Q: The target is a biotin attachment protein from Alphaproteobacteria: MNMFDIKLTKLGQTMEEGTVTAWFRTVGERFEVGDPLYECETEKALTEVEATRAGILREILVSDGDVVEVGTVIARADEVD

The starting antibody Fv is: VH: EVQLVQSGAEVKKPGSSVKVSCKASGGTFSDYDMSWVRQAPGQGLEWMGGIIPIRGTTNYAQKFQGRVTITADESTSTAYMELSSLRSEDTAVYYCARKPPTLVNALYSWGQGTLVTVSS VL: NFMLTQPHSVSESPGKTVTISCTRSSGNEILLSVYWYQQRPGSAPTTVIYRNDKRASGVPDRFSGSIDSSSNSASLTISGLKTEDEADYYCQSRELMKGIFVFGGGTKLTVL

Modelled complex:
Amino acid sequence: MNMFDIKLTKLGQTMEEGTVTAWFRTVGERFEVGDPLYECETEKALTEVEATRAGILREILVSDGDVVEVGTVIARADEVD
Amino acid sequence: EVQLVQSGAEVKKPGSSVKVSCKASGGTFSDYDMSWVRQAPGQGLEWMGGIIPIRGTTNYAQKFQGRVTITADESTSTAYMELSSLRSEDTAVYYCARKPPTLVNALYSWGQGTLVTVSS
Amino acid sequence: NFMLTQPHSVSESPGKTVTISCTRSSGNEILLSVYWYQQRPGSAPTTVIYRNDKRASGVPDRFSGSIDSSSNSASLTISGLKTEDEADYYCQSRELMKGIFVFGGGTKLTVL
Repeated sequence: MNMFDIKLTKLGQTMEEGTVTAWFRTVGERFEVGDPLYECETEKALTEVEATRAGILREILVSDGDVVEVGTVIARADEVD
Repeated sequence: EVQLVQSGAEVKKPGSSVKVSCKASGGTFSDYDMSWVRQAPGQGLEWMGGIIPIRGTTNYAQKFQGRVTITADESTSTAYMELSSLRSEDTAVYYCARKPPTLVNALYSWGQGTLVTVSS
Repeated sequence: NFMLTQPHSVSESPGKTVTISCTRSSGNEILLSVYWYQQRPGSAPTTVIYRNDKRASGVPDRFSGSIDSSSNSASLTISGLKTEDEADYYCQSRELMKGIFVFGGGTKLTVL
């Protein structure tokens, strides 16, 4: 079973960083394409980010005390068939 | 259920330092952040800083930058807050508070508080 | 560098509804990710509301939280007020795009 990285998504053309303020799945929970996965705070808004792959959430690697750059690995998940 | 137990009250002289401990029981220590909050007599709550074990980082309120050090020991499930160069206005109850690194179904929990009295 | 402003005190009769406001001091950014804490005399605070409107486990559903972006404020509403609700209430939020948290000044709720 292979793992894949979940990275902070660019949500606007000028976005360079953000904060993950919530996860809508718990560690060990399965998620499907299109499920709300996490909430991201930027300078102006909170935005729900949907999963683009199905998986099982395994690790959360950031906290709402962190401001991280776009492309930062924020979580890891197992692939599902 | 996770509980936070803090070290006992302390009386300190101005210019000295204090180190308060906060032991977590239950749950996995690295699954949550630990914040330190103080409350001077008759006053409101004041956030001092916190540690983020999953990231290995600390954040401090600007007011305390340079005087506060927050650390954690995973092997004993204990967080520490050390405040140096104590002044009389540092007399307060110091709380530790746990929160998850995200808001994943973990409740925020508060320790019982530690009174630190700074007097000459 | 911002402040969260709360009324110093509010009072209301048992069975009634009270609302406690929490307003960001400057109109620069939207007030986001607000938490509410209850502190009874002589006790440590406890969490009532997280992420604006979510109740902490064990908190009665007569407690609710909301955000009003037009006034850049948050509110804690307690309906069916009970004498046991008499406490100090603090809002807390994160300084936008920083890992820094700020508490409001606190509100003393009296139930008469």

A: Every structure and change in binding described here is predicted, not measured.

Q: Numbering each chain sequentially, with H: and L: for antibody residues and no prefix for the target's, how would you categorise H:Lys99→Asn with L:Leu96→Tyr?

A: Strongly affinity-reducing, by prediction. H:Lys99 in CDR-H3 originally forms a salt bridge with Asp64, and L:Leu96 in CDR-L3 rests against Glu41 and Glu43. The variant cannot be placed reliably, so losing that bridge is only a possible cause.

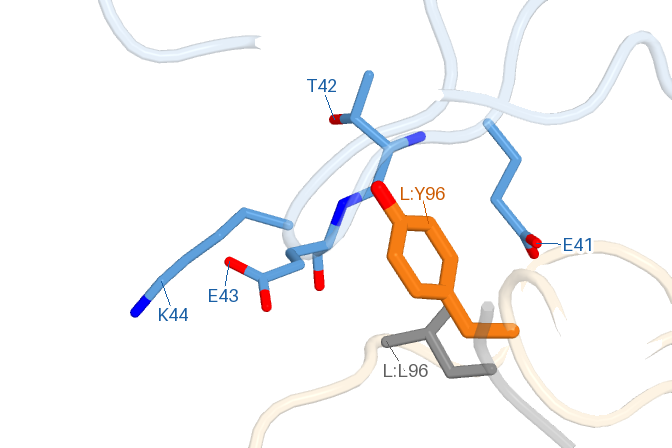
L:Leu96→Tyr overlaid on the earlier pose near Glu41 and Glu43, with the old side chain gray, the new orange and target residues blue. Throughout, dashed lines are the polar contacts of just the one model drawn; the discussion ignores those that don't recur across predictions.

Q: Would the antibody bind better or worse after H:Ser30→Lys and H:Asp33→Thr?

A: Far better, as modelled, and this becomes the working design. In CDR-H1, H:Asp33 hydrogen-bonds to Ser63 but sits near the similarly negative Asp64. Neutral threonine bonds to the Asp64 backbone, plausibly relieving repulsion. H:Lys30 just grazes Glu59, where serine has no steady contact. Neither mutation is isolated.

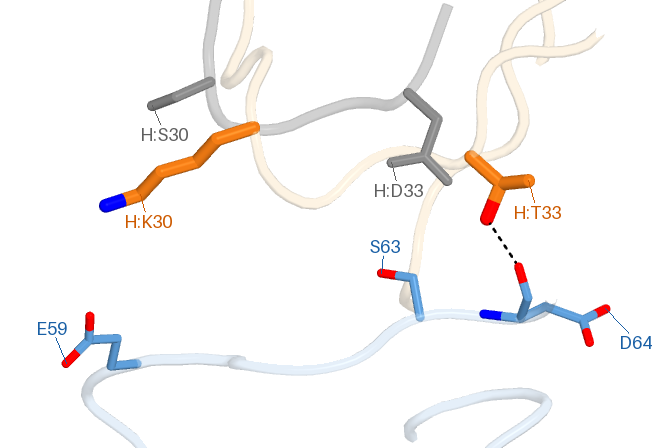
H:Asp33→Thr and H:Ser30→Lys with Glu59, Ser63 and Asp64.

Q: How should L:Glu95→Asp with L:Leu96→Phe rank against the working design?

A: Far below it in predicted binding. Aspartate loses a faint Glu41 contact, while phenylalanine extends leucine's Glu41 packing to Gly18, Thr42 and Glu43. Heavy-chain hydrogen bonds to Ser63, Asp64 and Asp66 disappear, suggesting a disturbed fit across the interface.

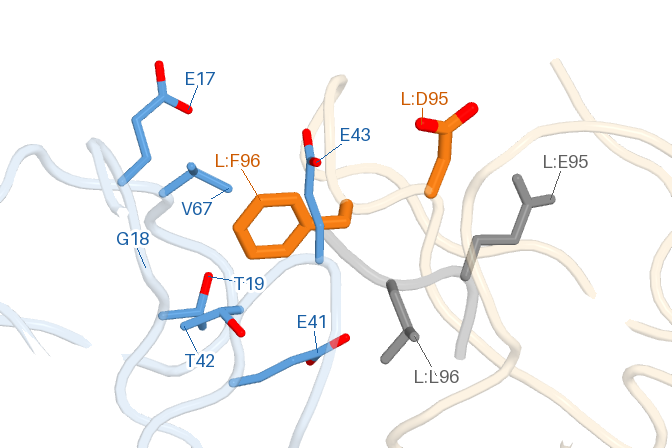
L:Leu96→Phe and L:Glu95→Asp with Gly18 and Glu41 to Glu43.

Q: How would you categorise H:Thr33→Asp with L:Met97→Leu?

A: Sharply affinity-reducing, as computed. Aspartate trades the Asp64 backbone bond for one to Ser63 and restores the neighbouring like charges. In CDR-L3, leucine reaches Val67 but lacks methionine's Glu17 and Glu41 contacts. Either mutation could contribute.

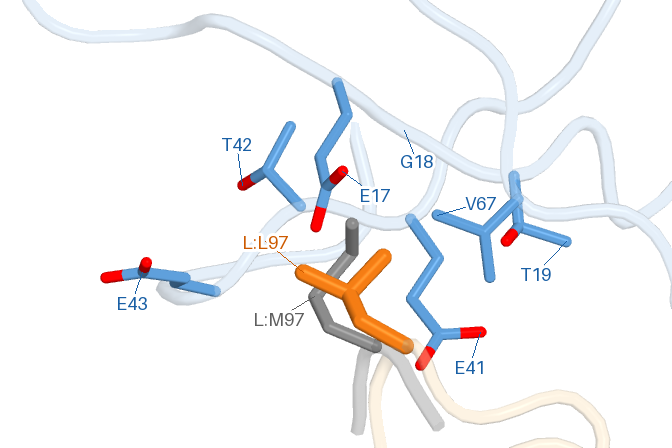
L:Met97→Leu with Glu17, Glu41 and Val67.

Q: Is binding better or worse after L:Ser33→Asn and L:Arg51→Asp?

A: Much worse, the prediction says. L:Ser33 only brushes Leu46, whereas L:Arg51 in CDR-L2 pairs with Glu39. Reversing that charge could turn attraction into repulsion, but the variant has no dependable structure to show it.

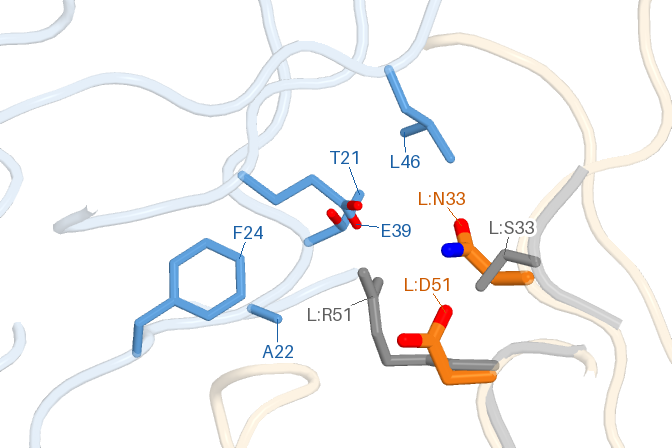
L:Arg51→Asp and L:Ser33→Asn overlaid on the earlier pose near Glu39 and Leu46.

Q: Where does L:Met97→Gly rank?

A: Below the working design in modelled binding. Methionine lies across Glu17, Gly18 and Glu41 to Glu43, and its backbone hydrogen-bonds to Glu41. Glycine, with no side chain, merely skims Glu41 and Val67, so lost packing is the likely cost.

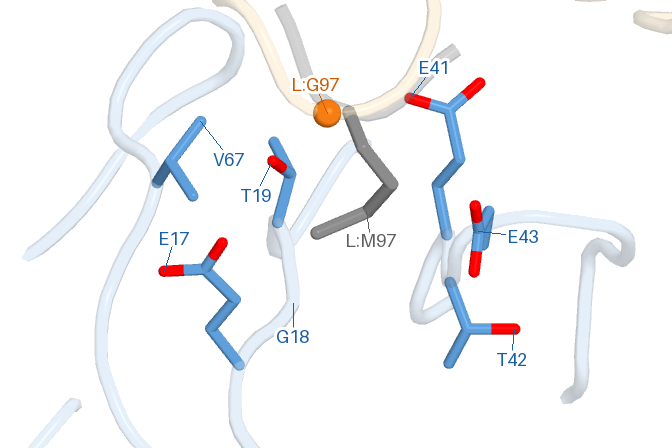
L:Met97→Gly with Glu17, Gly18, Glu41 and Val67.

Q: Which category fits L:Ser33→Asn with L:Met97→Arg?

A: Affinity-reducing, by prediction. Asparagine adds only glancing contacts with Thr21, Glu39 and Glu41. Arginine keeps just Glu43 from methionine's broad footprint, so positive charge seems a poor substitute for fit, though the pairing obscures the cause.

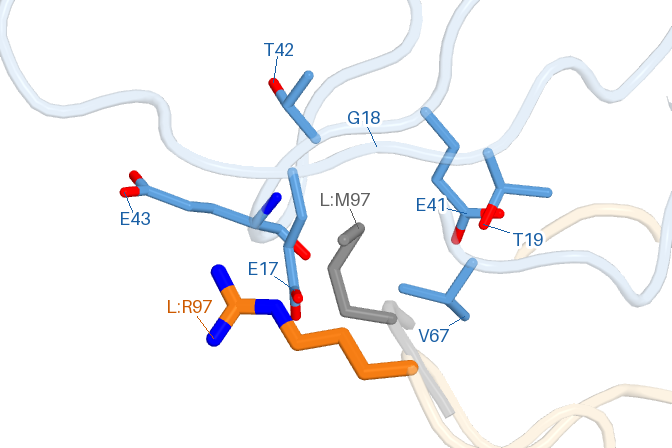
L:Met97→Arg with Glu17 and Glu41 to Glu43.

Q: Would H:Ile54→Phe with L:Leu96→Asn bind better or worse?

A: Far worse, as modelled. In CDR-H2, phenylalanine meets Leu61 just as isoleucine does. Asparagine replaces leucine's packing against Glu41 with a hydrogen bond. Elsewhere, the H:Lys99 salt bridge to Asp64 breaks, which may matter but cannot be assigned to either mutation.

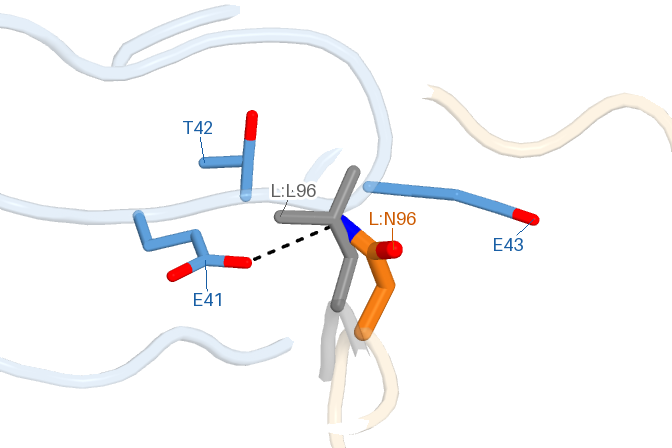
L:Leu96→Asn with Glu41, Thr42 and Glu43.

Q: How does H:Thr102→Val rank?

A: Below the working design in expected binding. This CDR-H3 threonine touches Thr26 and hydrogen-bonds to the Trp23 backbone. Valine, similar in shape but lacking the hydroxyl, packs against Arg25 and Thr26 without that bond, which suggests the hydroxyl matters.

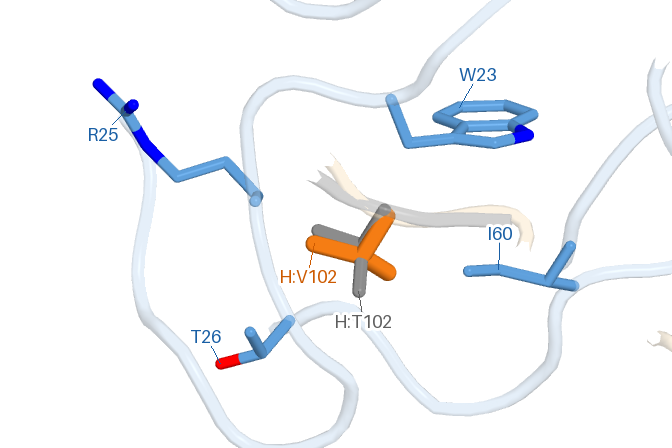
H:Thr102→Val with Trp23, Arg25 and Thr26.

Q: How would you categorise H:Asp31→Tyr?

A: Strongly affinity-reducing, as computed. This CDR-H1 position keeps its backbone bond to Ser63, and the ring gains contact with Val27 and Ile60. L:Met97 loses its backbone bond to Glu41, but the contacts do not readily explain so large a drop.

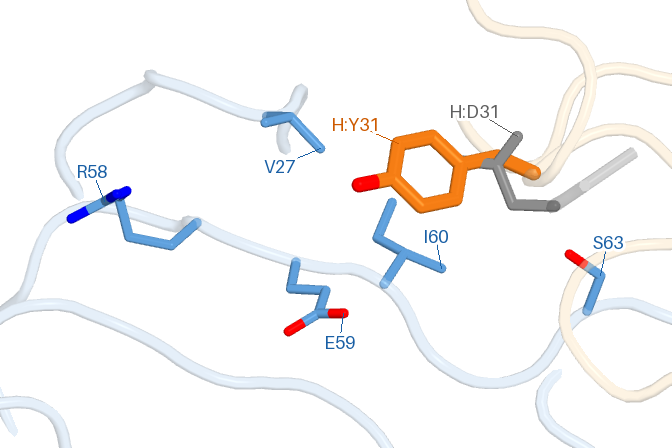
H:Asp31→Tyr with Val27, Ile60 and Ser63.

Q: Better or worse after L:Met97→Ser?

A: Much worse in predicted binding. Methionine's extensive packing and backbone bond give way to faint contacts with Glu17, Glu43 and Val67. Serine is probably too short to cover the patch, though why it fares worse than glycine is unclear.

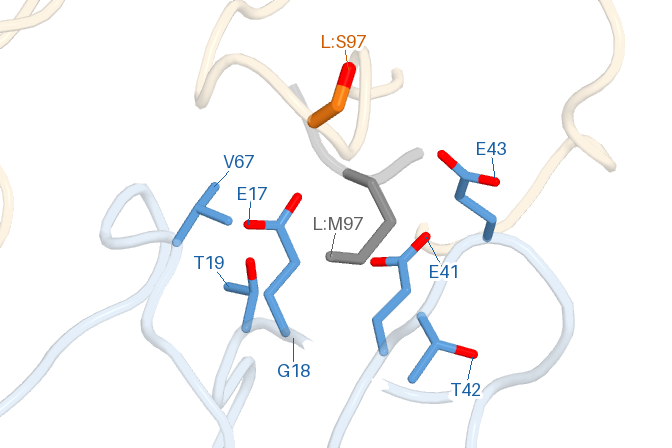
L:Met97→Ser with Glu17, Glu43 and Val67.

Q: Where does H:Asp31→Val with L:Met97→Ser rank?

A: Far below the working design, by prediction. No reliable arrangement emerges, leaving the fate of the Ser63 bond and the packing around Glu41 unknown. Serine alone is already costly, so valine's share cannot be judged.

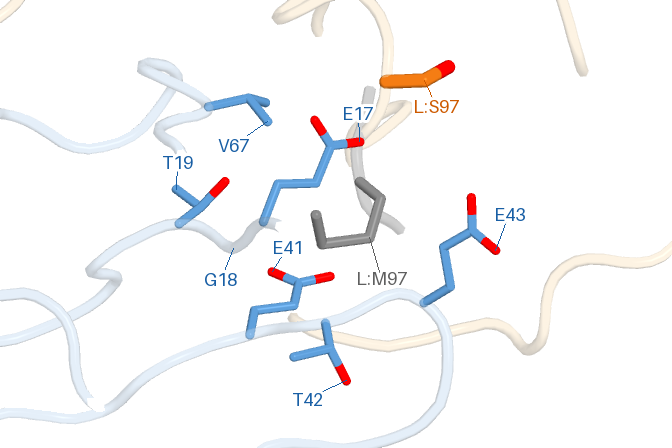
L:Met97→Ser with Gly18 and Glu41 to Glu43.

Q: Which category fits H:Arg55→Tyr?

A: Heavily affinity-reducing, as modelled. This CDR-H2 arginine lies along Val62 and Asp66 and forms a salt bridge with the latter. A rigid, neutral ring may suit that surface poorly, but the variant's placement is too uncertain to separate shape from charge.

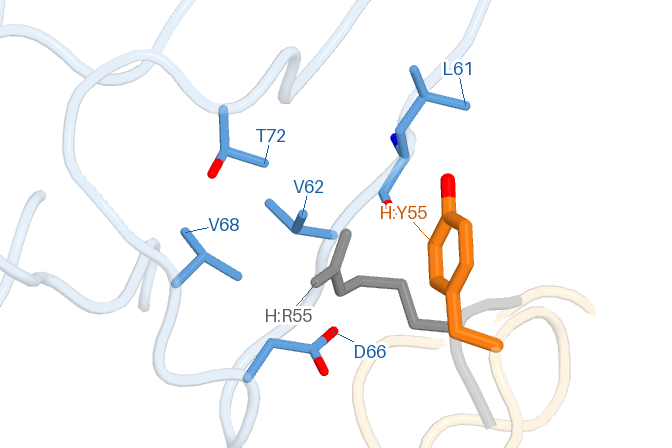
H:Arg55→Tyr overlaid on the earlier pose near Val62 and Asp66.

Q: Would binding be better or worse after H:Ile52→Ser?

A: Better, the prediction says, and the mutation joins the working design. Isoleucine in CDR-H2 presses against Ser63, Gly65 and Asp66, whereas serine hydrogen-bonds to the Asp64 backbone. H:Ile54 gains Ile60 and Val62, and H:Val104 gains Phe24, so a small polar residue may let the loops settle more snugly. The improvement comes despite losing the H:Arg55 salt bridge and the H:Asp31 bond to Ser63.

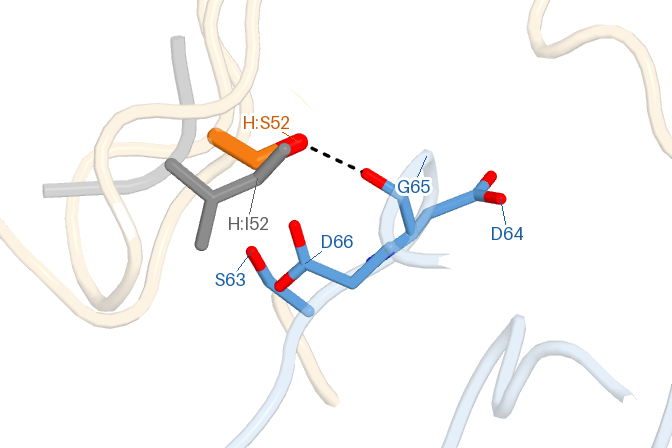
H:Ile52→Ser with Ser63 to Asp66.

Q: How does L:Arg51→Tyr rank against this working design?

A: Far below it in computed binding. Arginine now touches Phe24 and forms salt bridges with Glu39 and Glu48. Tyrosine contacts and hydrogen-bonds to Glu39 alone, suggesting that this acidic pair favors a positive partner.

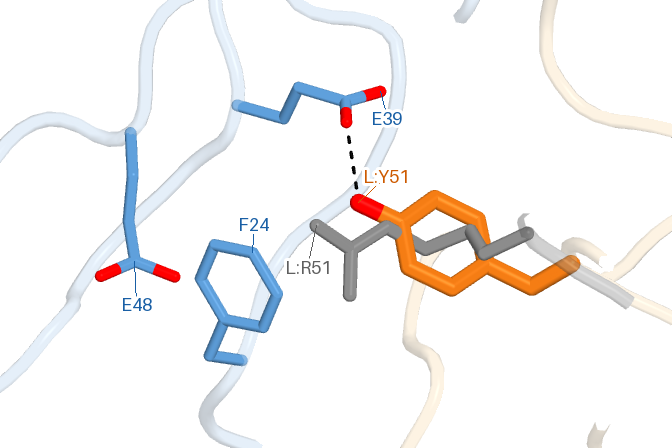
L:Arg51→Tyr with Phe24, Glu39 and Glu48.

Q: How would you categorise H:Pro101→Asp?

A: Affinity-reducing, by prediction. The backbone-to-backbone bond with Trp23 survives, but neighbouring CDR-H3 contacts with Thr26 and Phe24 go, as does the H:Thr33 bond to Asp64. Proline may hold the loop in shape, and another negative charge may be unwelcome near Asp64.

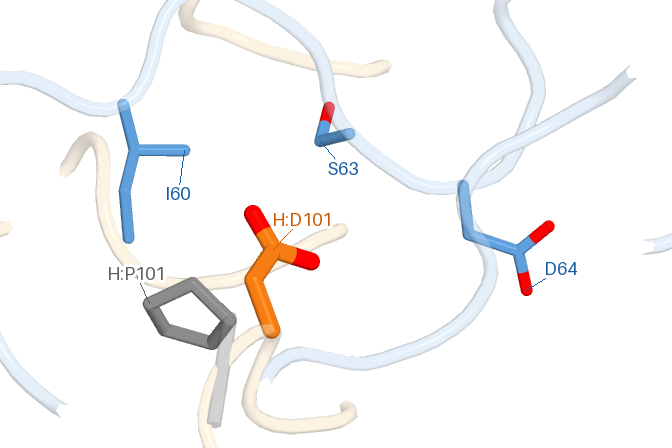
H:Pro101→Asp with Ile60, Ser63 and Asp64.

Q: Better or worse after L:Leu96→Lys?

A: Far worse in modelled binding. Leucine rests against Glu41 and Lys44, while lysine moves to Glu43 and bonds to its backbone. H:Thr33 and H:Ser52 both lose their Asp64 backbone bonds, and polar contacts gained elsewhere apparently fail to compensate.

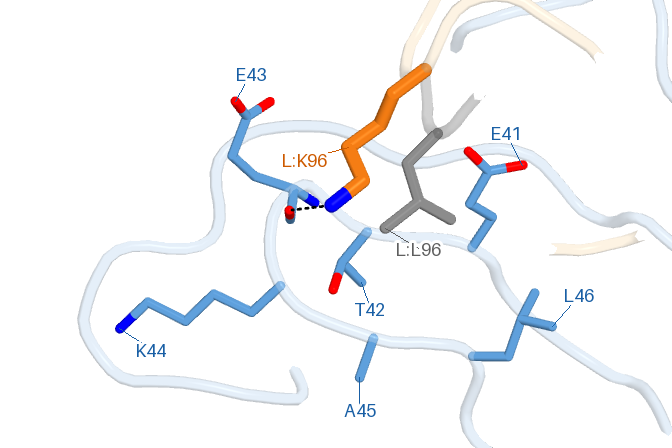
L:Leu96→Lys with Glu41, Glu43 and Lys44.

Q: Where does L:Met97→Arg alone rank?

A: Far below the working design in expected binding. Arginine forms salt bridges with Glu17 and Glu43 but gives up most of methionine's packing and its backbone bond to Glu41. H:Thr102 also loses its bonds to Trp23 and Arg25. Fit seems to outweigh complementary charge here.

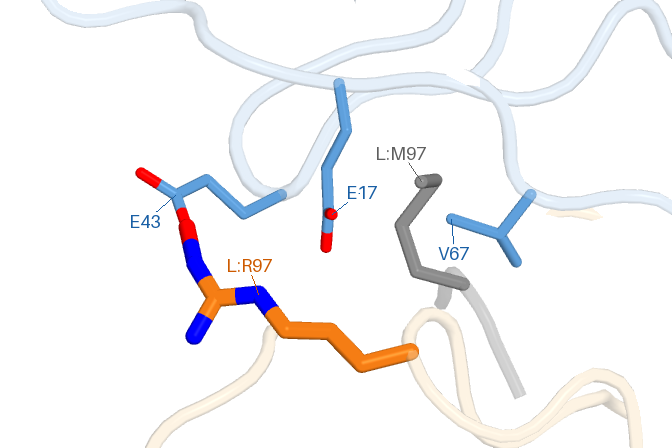
L:Met97→Arg near Glu17, Glu43 and Val67, with the old binder overlaid on the new pose.

Q: Which design is best overall?

A: The one carrying H:Ser30→Lys, H:Asp33→Thr and H:Ile52→Ser. It is predicted to bind far better than the start, with a confidently modelled interface. Its sequence is: VH: EVQLVQSGAEVKKPGSSVKVSCKASGGTFKDYTMSWVRQAPGQGLEWMGGISPIRGTTNYAQKFQGRVTITADESTSTAYMELSSLRSEDTAVYYCARKPPTLVNALYSWGQGTLVTVSS VL: NFMLTQPHSVSESPGKTVTISCTRSSGNEILLSVYWYQQRPGSAPTTVIYRNDKRASGVPDRFSGSIDSSSNSASLTISGLKTEDEADYYCQSRELMKGIFVFGGGTKLTVL

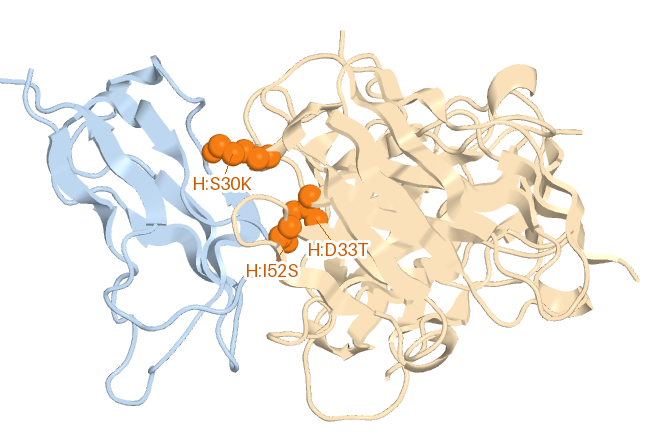
The final complex, with the target pale blue, the binder pale orange and side chains that differ from the start as orange spheres.

Q: What does this target want from a binder?

A: The predictions favor small, neutral hydrogen-bonding residues facing the Asp64 backbone, as H:Thr33 and H:Ser52 are, although only serine's benefit is isolated. Positive side chains meet the target's acids: L:Arg51 at Glu39 and Glu48, H:Lys99 at Asp64, and the unvaried L:Arg94 at Glu41 and Asp64.

They also favor keeping H:Ile54 and H:Arg55 along the stretch from Ile60 to Asp66, and rigid H:Pro101 and hydroxyl-bearing H:Thr102 beside Trp23. Around Glu41 they prefer nonpolar packing from L:Leu96 and the long, flexible L:Met97, despite the nearby acids.

They argue against shortening that methionine, putting positive charge at either of those two positions, adding acids near Asp64 or Glu39, and replacing H:Asp31, H:Arg55 or L:Arg51 with tyrosine.